Varying a minibinder against YtcD

The target is YtcD, a putative HTH-type transcriptional regulator from Microbacteriaceae.

Target sequence: MSTDLNSIKERIQATDRDVFFSVLSHIGDKWSLVLLGVLSREPMRYTQLVERIPKISRRMLTVTLRQLERDGLIERVVHAETPPWFEYALTELGQTLIVPVRALADWTLDNIDLIIEKRAAYDRENPST

Starting binder sequence: MEKILEILVKDLEEIKNGKEFSEYEKEELKVDSFYYIHKSKKTGENEELGEKLEKVYKEVFEN

This is the structural model for those sequences.
Amino acid sequence: MSTDLNSIKERIQATDRDVFFSVLSHIGDKWSLVLLGVLSREPMRYTQLVERIPKISRRMLTVTLRQLERDGLIERVVHAETPPWFEYALTELGQTLIVPVRALADWTLDNIDLIIEKRAAYDRENPST
Amino acid sequence: MEKILEILVKDLEEIKNGKEFSEYEKEELKVDSFYYIHKSKKTGENEELGEKLEKVYKEVFEN
């Protein structure tokens, strides 16, 4: 571990812990990851996101968009045209988050077959009855 | 464009019929509906869906 986890723990306690863990949770949150990935390719309107991510509920899309926007990872880009319209885009800060998110996704993909095998072995020895 | 118009019509009809949408969701749907109504008229594409969307938009947001 880099410089050990106790050092990181002390640094977390020296800052706003709620904000720290909120931002960190995006790396592990399915819908945050999906949204960040979709928006990393191009900005999109709300209904374009609904179309692109058919399994997300409207409520979950809204909650996730608001959380990412509140943390400054995405923004609404307003186009003052007739009629005016806007779209969601990654901020510069949000772009920097893609690097660690991609690294975690790569690790998962590299190990997914082993994980599937381990899960199957566990399930054989631990049936839900 | 056709899929987006279908999504918007369905969502606005659900709002009209009393399904819960937050004020944030309604605002997003309102802005996108207005944009695609205008785009349909300007391009002449998907006129029937565009007219259907405009009708339900007025029922939900203008009355």
């Amino acid at each position: 571990m880099s410089t050990d986890l106790n050092s990181i723990k002390e640094r977390i306690q020296a800052t706003d812990r709620d904000v720290f863990f909120s931002v960190l949770s995006h790396i592990g949150d399915k819908w945050s990851l999906v949204l960040l990935g979709v928006l990393s390719r191009e900005p999109m309107r709300y209904t374009q996101l609904v179309e692109r991510i058919p399994k997300i509920s409207r409520r979950m899309l809204t909650v996730t968009l608001r959380q990412l926007e509140r943390d400054g990872l995405i923004e609404r880009v307003v186009h003052a045209e007739t009629p005016p319209w806007f779209e969601y885009a990654l901020t510069e800060l949000g772009q920097t988050l893609i690097v660690p998110v991609r690294a975690l996704a790569d690790w998962t993909l590299d190990n997914i077959d082993l994980i599937i095998e381990k899960r199957a072995a566990y399930d054989r020895e631990n049936p839900s009855t | 464009m056709e899929k987006i118009l279908e999504i918007l019509v369905k969502d606005l009809e659900e709002i009209k019929n009393g399904k819960e949408f937050s004020e944030y969701e309604k605002e997003e749907l309102k802005v996108d509906s207005f944009y695609y109504i205008h785009k349909s008229k300007k391009t002449g594409e998907n006129e029937e869906l565009g007219e259907k969307l405009e009708k339900v938009y007025k029922e939900v947001f203008e009355n």

Every structure and outcome here comes from computational predictions assessed at the binding interface, not from measurement.

What happens with asparagine in place of the binder's Ser22 and tryptophan in place of its His38? In the starting design, our first reference, loop residue Ser22 grazes target Thr62, while His38 on helix 2 meets target Pro83 and hydrogen-bonds to the backbone of target Thr82.

Result: The candidate performs about the same in silico, and the reference stays. Asn22 brushes target Arg59, and Trp38 rests against target Thr82 and Pro83, perhaps making up for the lost hydrogen bond with packing.

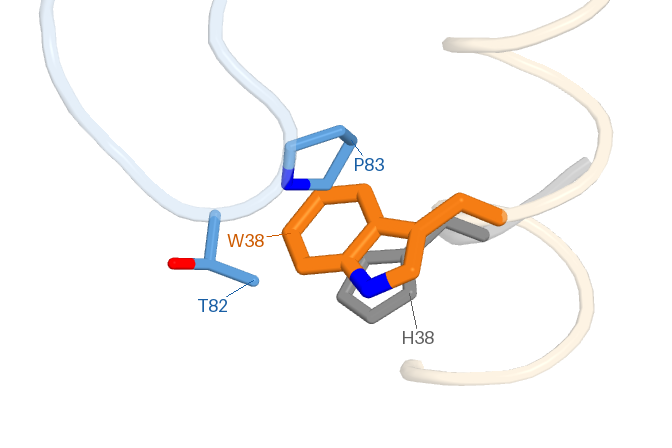
Tryptophan (orange) in place of His38 (gray), with target Thr82 and Pro83 (blue). In every panel, a dashed line is a polar contact in that particular model; some don't hold up in repeat predictions, and the text doesn't count them.

What about isoleucine in place of Leu8 and phenylalanine in place of both Asp11 and Glu25? On helix 1, Leu8 touches target Thr47 and Asp11 forms a salt bridge with target Arg58. Glu25, on helix 2, contacts target Arg58, Thr62 and the Arg59 backbone.

Result: This candidate greatly underperforms, with no reliable placement on the target. Removing two acids beside target arginines is a plausible cause.

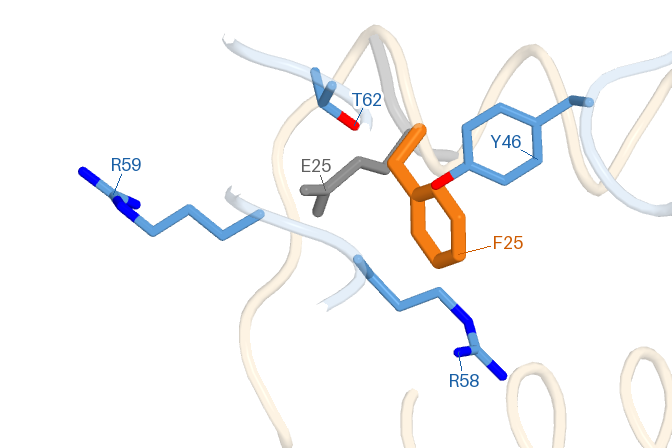
Phenylalanine in place of Glu25, overlaid on the reference pose near target Arg58, Arg59 and Thr62.

How does arginine fare in place of each of Leu8, Asp11 and Glu28? The first two meet target Thr47 and Arg58. Glu28 sits against target Tyr46, Phe86 and Tyr88, hydrogen-bonding to the last.

Result: It underperforms by a wide margin, and its pose is uncertain. The added positive charge may be repelled by target Arg58.

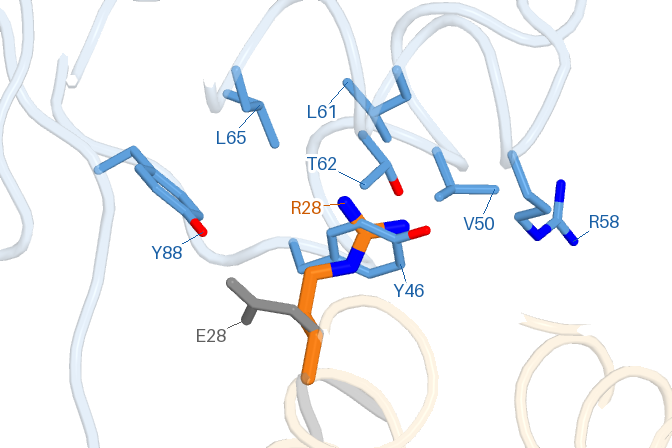
Arginine in place of Glu28, overlaid on the reference pose near target Tyr46, Arg58 and Tyr88.

What does valine do in place of Ser33, a helix 2 residue with no consistent target contact?

Result: The candidate underperforms and has no dependable pose. Contacts do not explain this, though valine's branched side chain may suit the helix poorly.

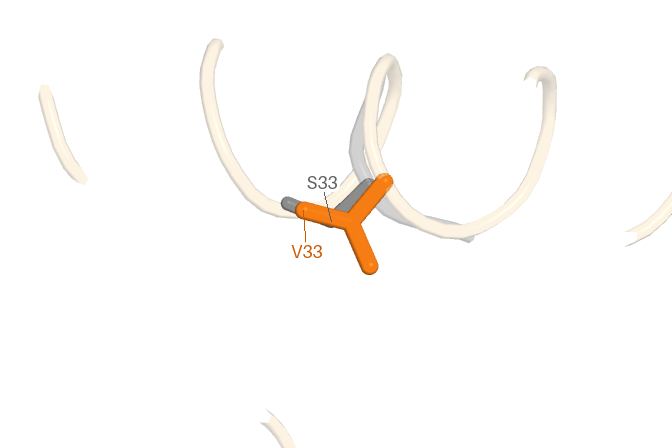
Valine in place of the binder's Ser33.

What about glutamate in place of both Asp11 and His38? Asp11 pairs with target Arg58, and His38 meets target Thr82 and Pro83.

Result: The two designs are about level. Glu11 keeps the salt bridge, while Glu38 makes no steady contact. Binder Glu25 trades its backbone bond to target Arg59 for a salt bridge with target Arg58, which may help compensate.

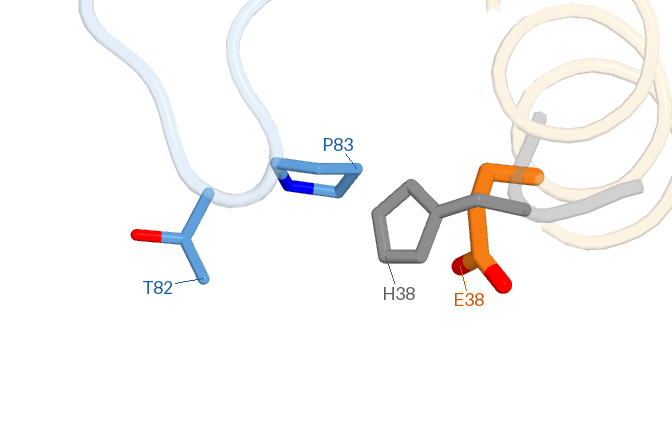
Glutamate in place of His38, with target Thr82 and Pro83.

What follows from asparagine in place of Lys3, tryptophan in place of Glu25 and tyrosine in place of His38? Lys3 leans on target Glu51, Glu25 on target Arg58 and Thr62, and His38 on target Pro83.

Result: The trio underperforms badly, without a trustworthy pose. Position 38 has accepted other side chains, so suspicion falls on the bulky Trp25 or the lost lysine.

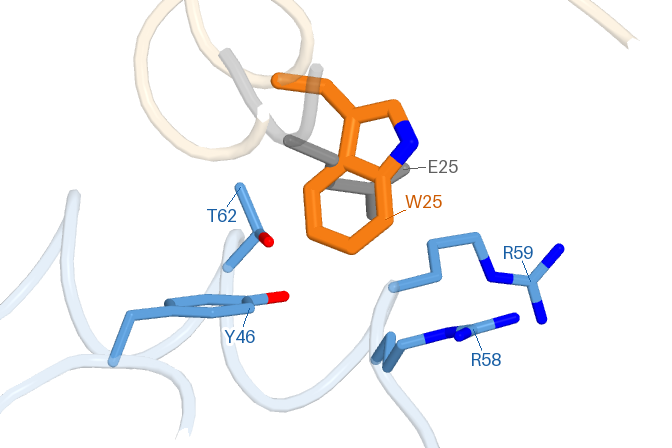
Tryptophan in place of Glu25, with target Arg58, Arg59 and Thr62.

How about glutamate in place of Asp11, the partner of target Arg58, with asparagine in place of His38, the neighbor of target Thr82 and Pro83?

Result: Performance hardly moves. Glu11 again bridges to target Arg58, and Asn38 only skims target Pro83. Either acid seems to serve at position 11, and the histidine's contacts look dispensable.

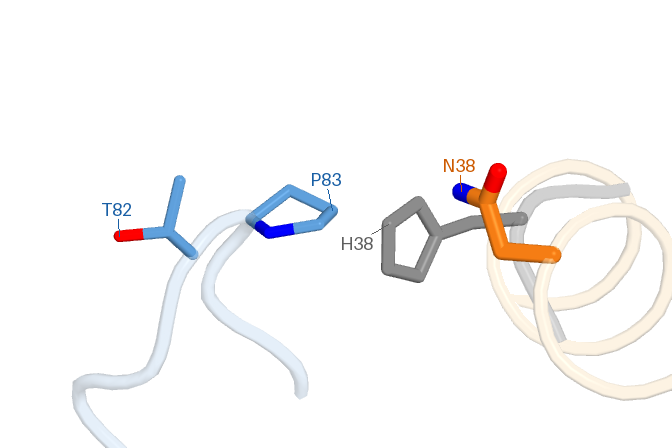
Asparagine in place of His38, with target Thr82 and Pro83.

What happens with asparagine in place of Tyr24 and arginine in place of Glu25? Tyr24 lies against target Thr62 and Arg66 and hydrogen-bonds to target Tyr88. Glu25 contacts target Arg58, Arg59 and Thr62.

Result: The pair underperforms severely and cannot be placed with confidence. Losing the ring's packing and reversing a charge beside target arginines could both contribute.

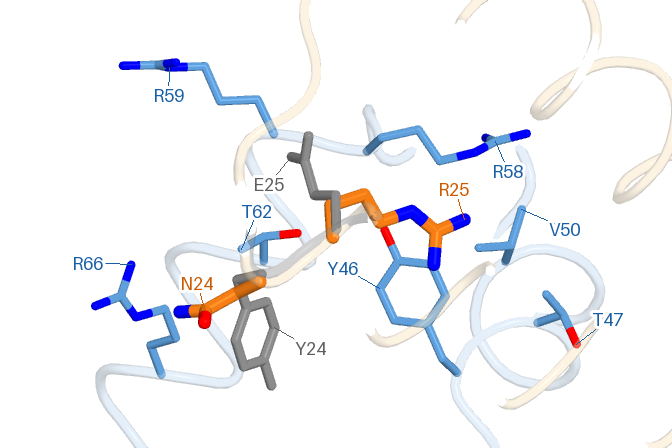
Asparagine in place of Tyr24 and arginine in place of Glu25, overlaid on the reference pose near target Arg58, Thr62 and Arg66.

What about asparagine in place of Glu28, which sits among target Tyr46, Phe86 and Tyr88?

Result: This single change far outperforms the reference in silico, and the candidate takes over that role. Asn28 keeps the hydrogen bond to target Tyr88 and still touches the other two rings. Binder Tyr24 now reaches target Leu65 and hydrogen-bonds to target Glu69, and binder Glu27 forms a salt bridge with target Arg76, although Glu25 and His38 lose their bonds to the target backbone. A shorter, neutral amide is probably easier to bury among aromatic rings than a carboxylate, letting helix 2 settle better.

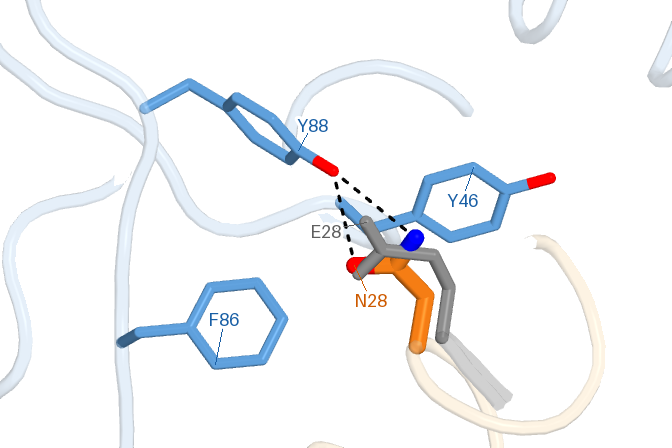
Asparagine in place of Glu28, with target Tyr46, Phe86 and Tyr88.

How does leucine fare in place of Tyr36, which rests against target Arg45?

Result: It roughly matches the reference and is not kept. Leu36 only grazes the arginine, a loss perhaps balanced by new packing of binder Ile4 on target Gln48 and binder Glu25 on target Arg58.

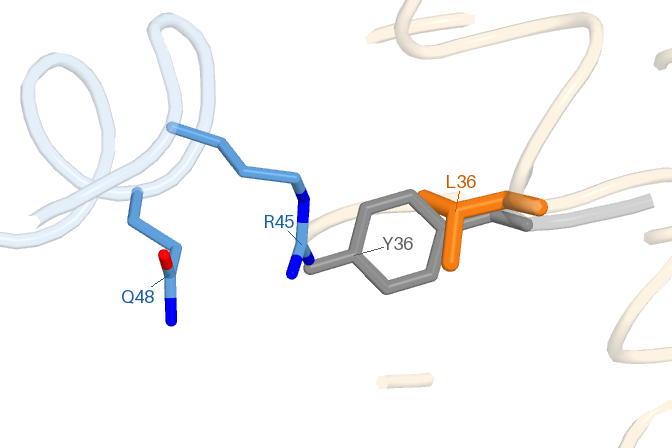
Leucine in place of Tyr36, with target Arg45 and Gln48.

What about glutamate in place of Asn28 and leucine in place of Asp32? Asn28 occupies the target's aromatic cluster. Asp32 forms a salt bridge with target Arg45 and hydrogen-bonds to both the backbone and side chain of target Thr47.

Result: The candidate underperforms heavily, with no reliable pose. It undoes a favorable change, and leucine cannot make aspartate's polar bonds, so both probably hurt.

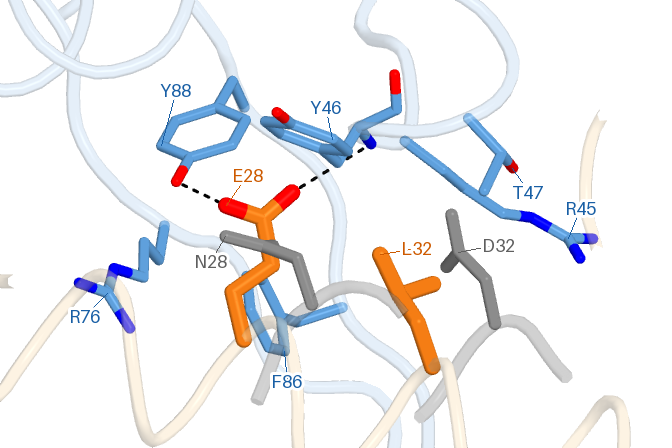
Glutamate in place of Asn28 and leucine in place of Asp32, with target Arg45, Thr47 and Tyr88.

What comes of glutamine in place of Asp11, tryptophan in place of Glu25 and phenylalanine in place of Asp32? These acids bond to target Arg58, Thr62 and the Arg45–Thr47 stretch, respectively.

Result: The reference far outperforms this candidate, whose placement is unclear. Three negative charges vanish opposite an arginine-rich surface, and the large rings may also crowd it.

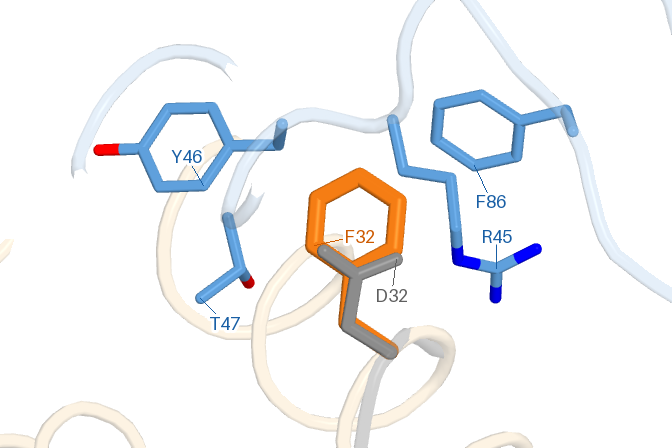
Phenylalanine in place of Asp32, overlaid on the reference pose near target Arg45, Tyr46 and Thr47.

How about glutamate in place of Ile4 and tryptophan in place of Tyr35? Ile4, on helix 1, touches target Thr47, while Tyr35 lies against target Arg45 and Trp85.

Result: The candidate outperforms the reference and replaces it. Both new residues keep those contacts, and binder Glu25 regains packing on target Arg58, though Glu4 sits near the like-charged target Glu51. A broader ring or an extra acid could help, but their effects are not separated.

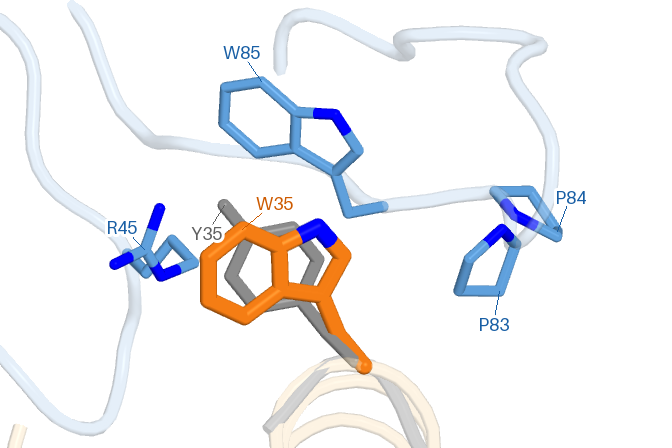
Tryptophan in place of Tyr35, with target Arg45 and Trp85.

What happens with arginine in place of Phe21, tyrosine in place of Trp35 and leucine in place of Tyr36? Loop residue Phe21 brushes target Arg58, Trp35 rests on target Arg45 and Trp85, and Tyr36 hydrogen-bonds to target Arg45.

Result: This set outperforms the reference in silico, and all three changes carry forward. Tyr35 keeps the ring's contacts, Leu36 lightly touches the target, and Arg21 brings a like charge near target Arg58. Binder Glu4 gains a salt bridge with target Arg45 and binder Asp32 a hydrogen bond to the backbone of target Tyr46, while Glu25 leaves target Thr62. Removing Tyr36 may free target Arg45 to pair with Glu4, which was absent when leucine alone made little difference.

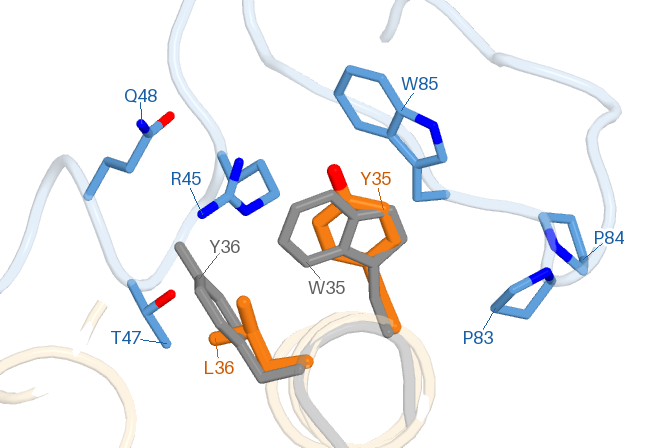
Tyrosine in place of Trp35 and leucine in place of Tyr36, with target Arg45, Thr47 and Trp85.

What does methionine do in place of Phe34, which sits against target Pro83?

Result: There is no clear difference, so Phe34 stays. Met34 covers the same proline, suggesting that this hydrophobic contact does not need a ring.

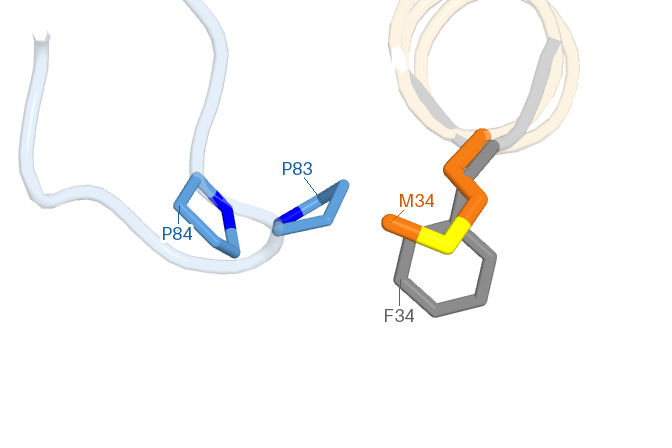
Methionine in place of Phe34, with target Pro83 and Pro84.

What about arginine in place of both Glu27 and Val31? Glu27 pairs with target Arg76, and Val31 nestles against target Trp85 and Phe86.

Result: The candidate underperforms sharply and lacks a convincing pose. Arg27 likely turns attraction into repulsion, while Arg31 may be too long and too charged for the aromatic patch.

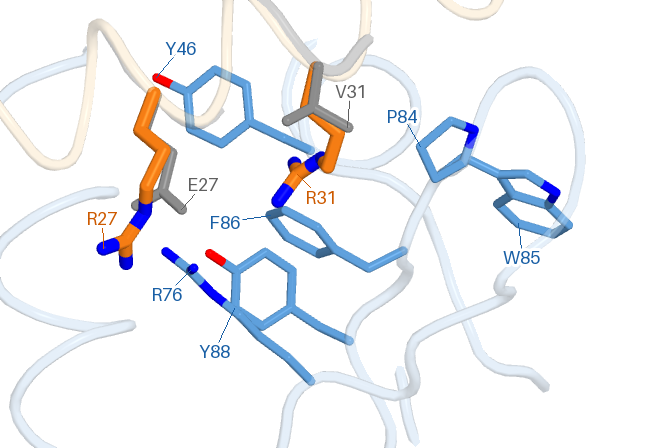
Arginine in place of Glu27 and Val31, overlaid on the reference pose near target Arg76, Trp85 and Phe86.

How do asparagine in place of Ser22 and valine in place of Asp32 fare? Ser22 skims target Thr62, while Asp32 touches target Arg45 and hydrogen-bonds to target Tyr46 and Thr47.

Result: Together they underperform. Val32 still touches target Thr47 but makes none of the hydrogen bonds. That is the likelier cause, since Asn22 keeps serine's light contact and was tolerated in an earlier candidate.

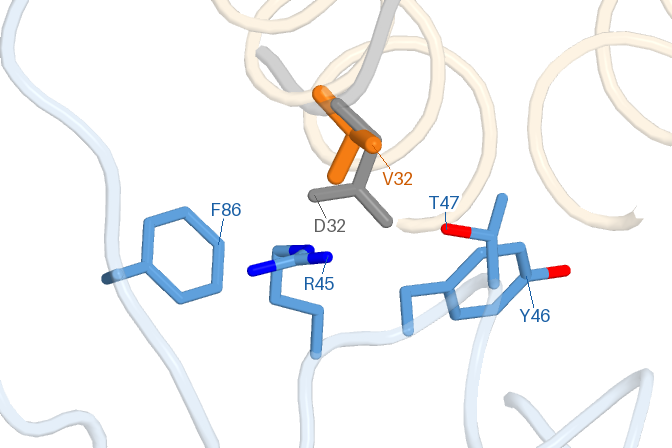
Valine in place of Asp32, with target Arg45, Tyr46 and Thr47.

What about phenylalanine in place of Tyr35, against target Arg45 and Trp85?

Result: It is essentially a tie, and Tyr35 remains. Phe35 has the same partners, so the ring appears to matter more than the hydroxyl.

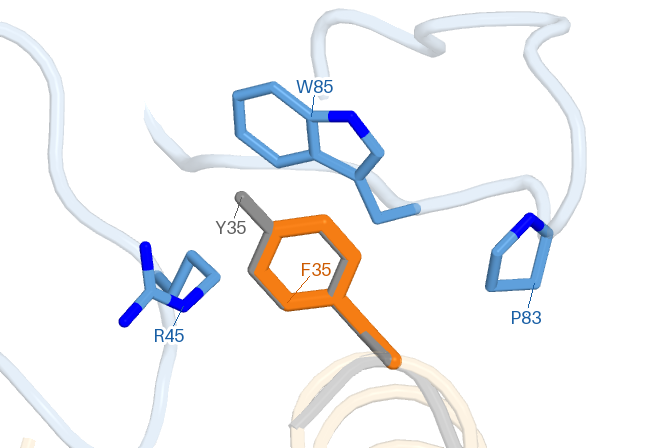
Phenylalanine in place of Tyr35, with target Arg45, Pro83 and Trp85.

What happens with valine in place of Leu8, proline in place of Glu25 and leucine in place of Phe34? The old residues touch target Thr47, Arg58 and Pro83, respectively.

Result: This candidate greatly underperforms in silico. Val8 and Leu34 keep their partners, and Pro25 meets target Tyr46 and Thr62, but binder Tyr24 shifts from target Thr62, Leu65 and Arg66 onto target Arg58. Proline may distort this end of helix 2 and displace the tyrosine.

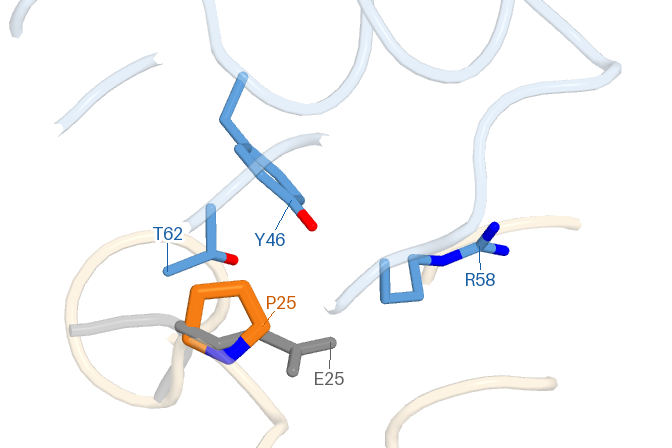
Proline in place of Glu25, with target Tyr46, Arg58 and Thr62.

The best design overall has glutamate in place of Ile4, arginine in place of Phe21, asparagine in place of Glu28 and leucine in place of Tyr36. It far outperforms the start in silico, with a confidently predicted interface.

Final binder sequence: MEKELEILVKDLEEIKNGKERSEYEKENLKVDSFYLIHKSKKTGENEELGEKLEKVYKEVFEN

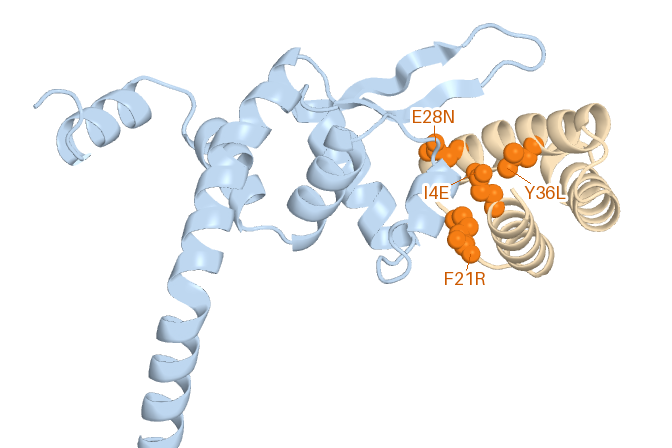
The final complex, with the target pale blue, the binder pale orange and side chains that differ from the start as orange spheres.

The predictions favor an interface carried mainly by the binder's helix 2. The clearest preference is for neutral asparagine over glutamate at position 28, among target Tyr46, Phe86 and Tyr88. Combined changes also point to tyrosine at 24 against the target helix spanning Thr62 to Glu69, an acid at 27 for target Arg76, a compact hydrophobic residue at 31, and aspartate at 32 to hydrogen-bond with target Tyr46 and Thr47. An aromatic ring suits position 35, phenylalanine or methionine serves at 34, and 38 is permissive. On helix 1, the favored designs offer target Arg58 either acid at 11, and target Arg45 a glutamate at 4, accompanied by leucine at 36.

The predictions disfavor candidates that swap the binder's interface acids for arginines or put hydrophobic residues at 32. They also disfavor valine at 33 and candidates with large rings or proline at 25, though that position was only ever changed alongside others.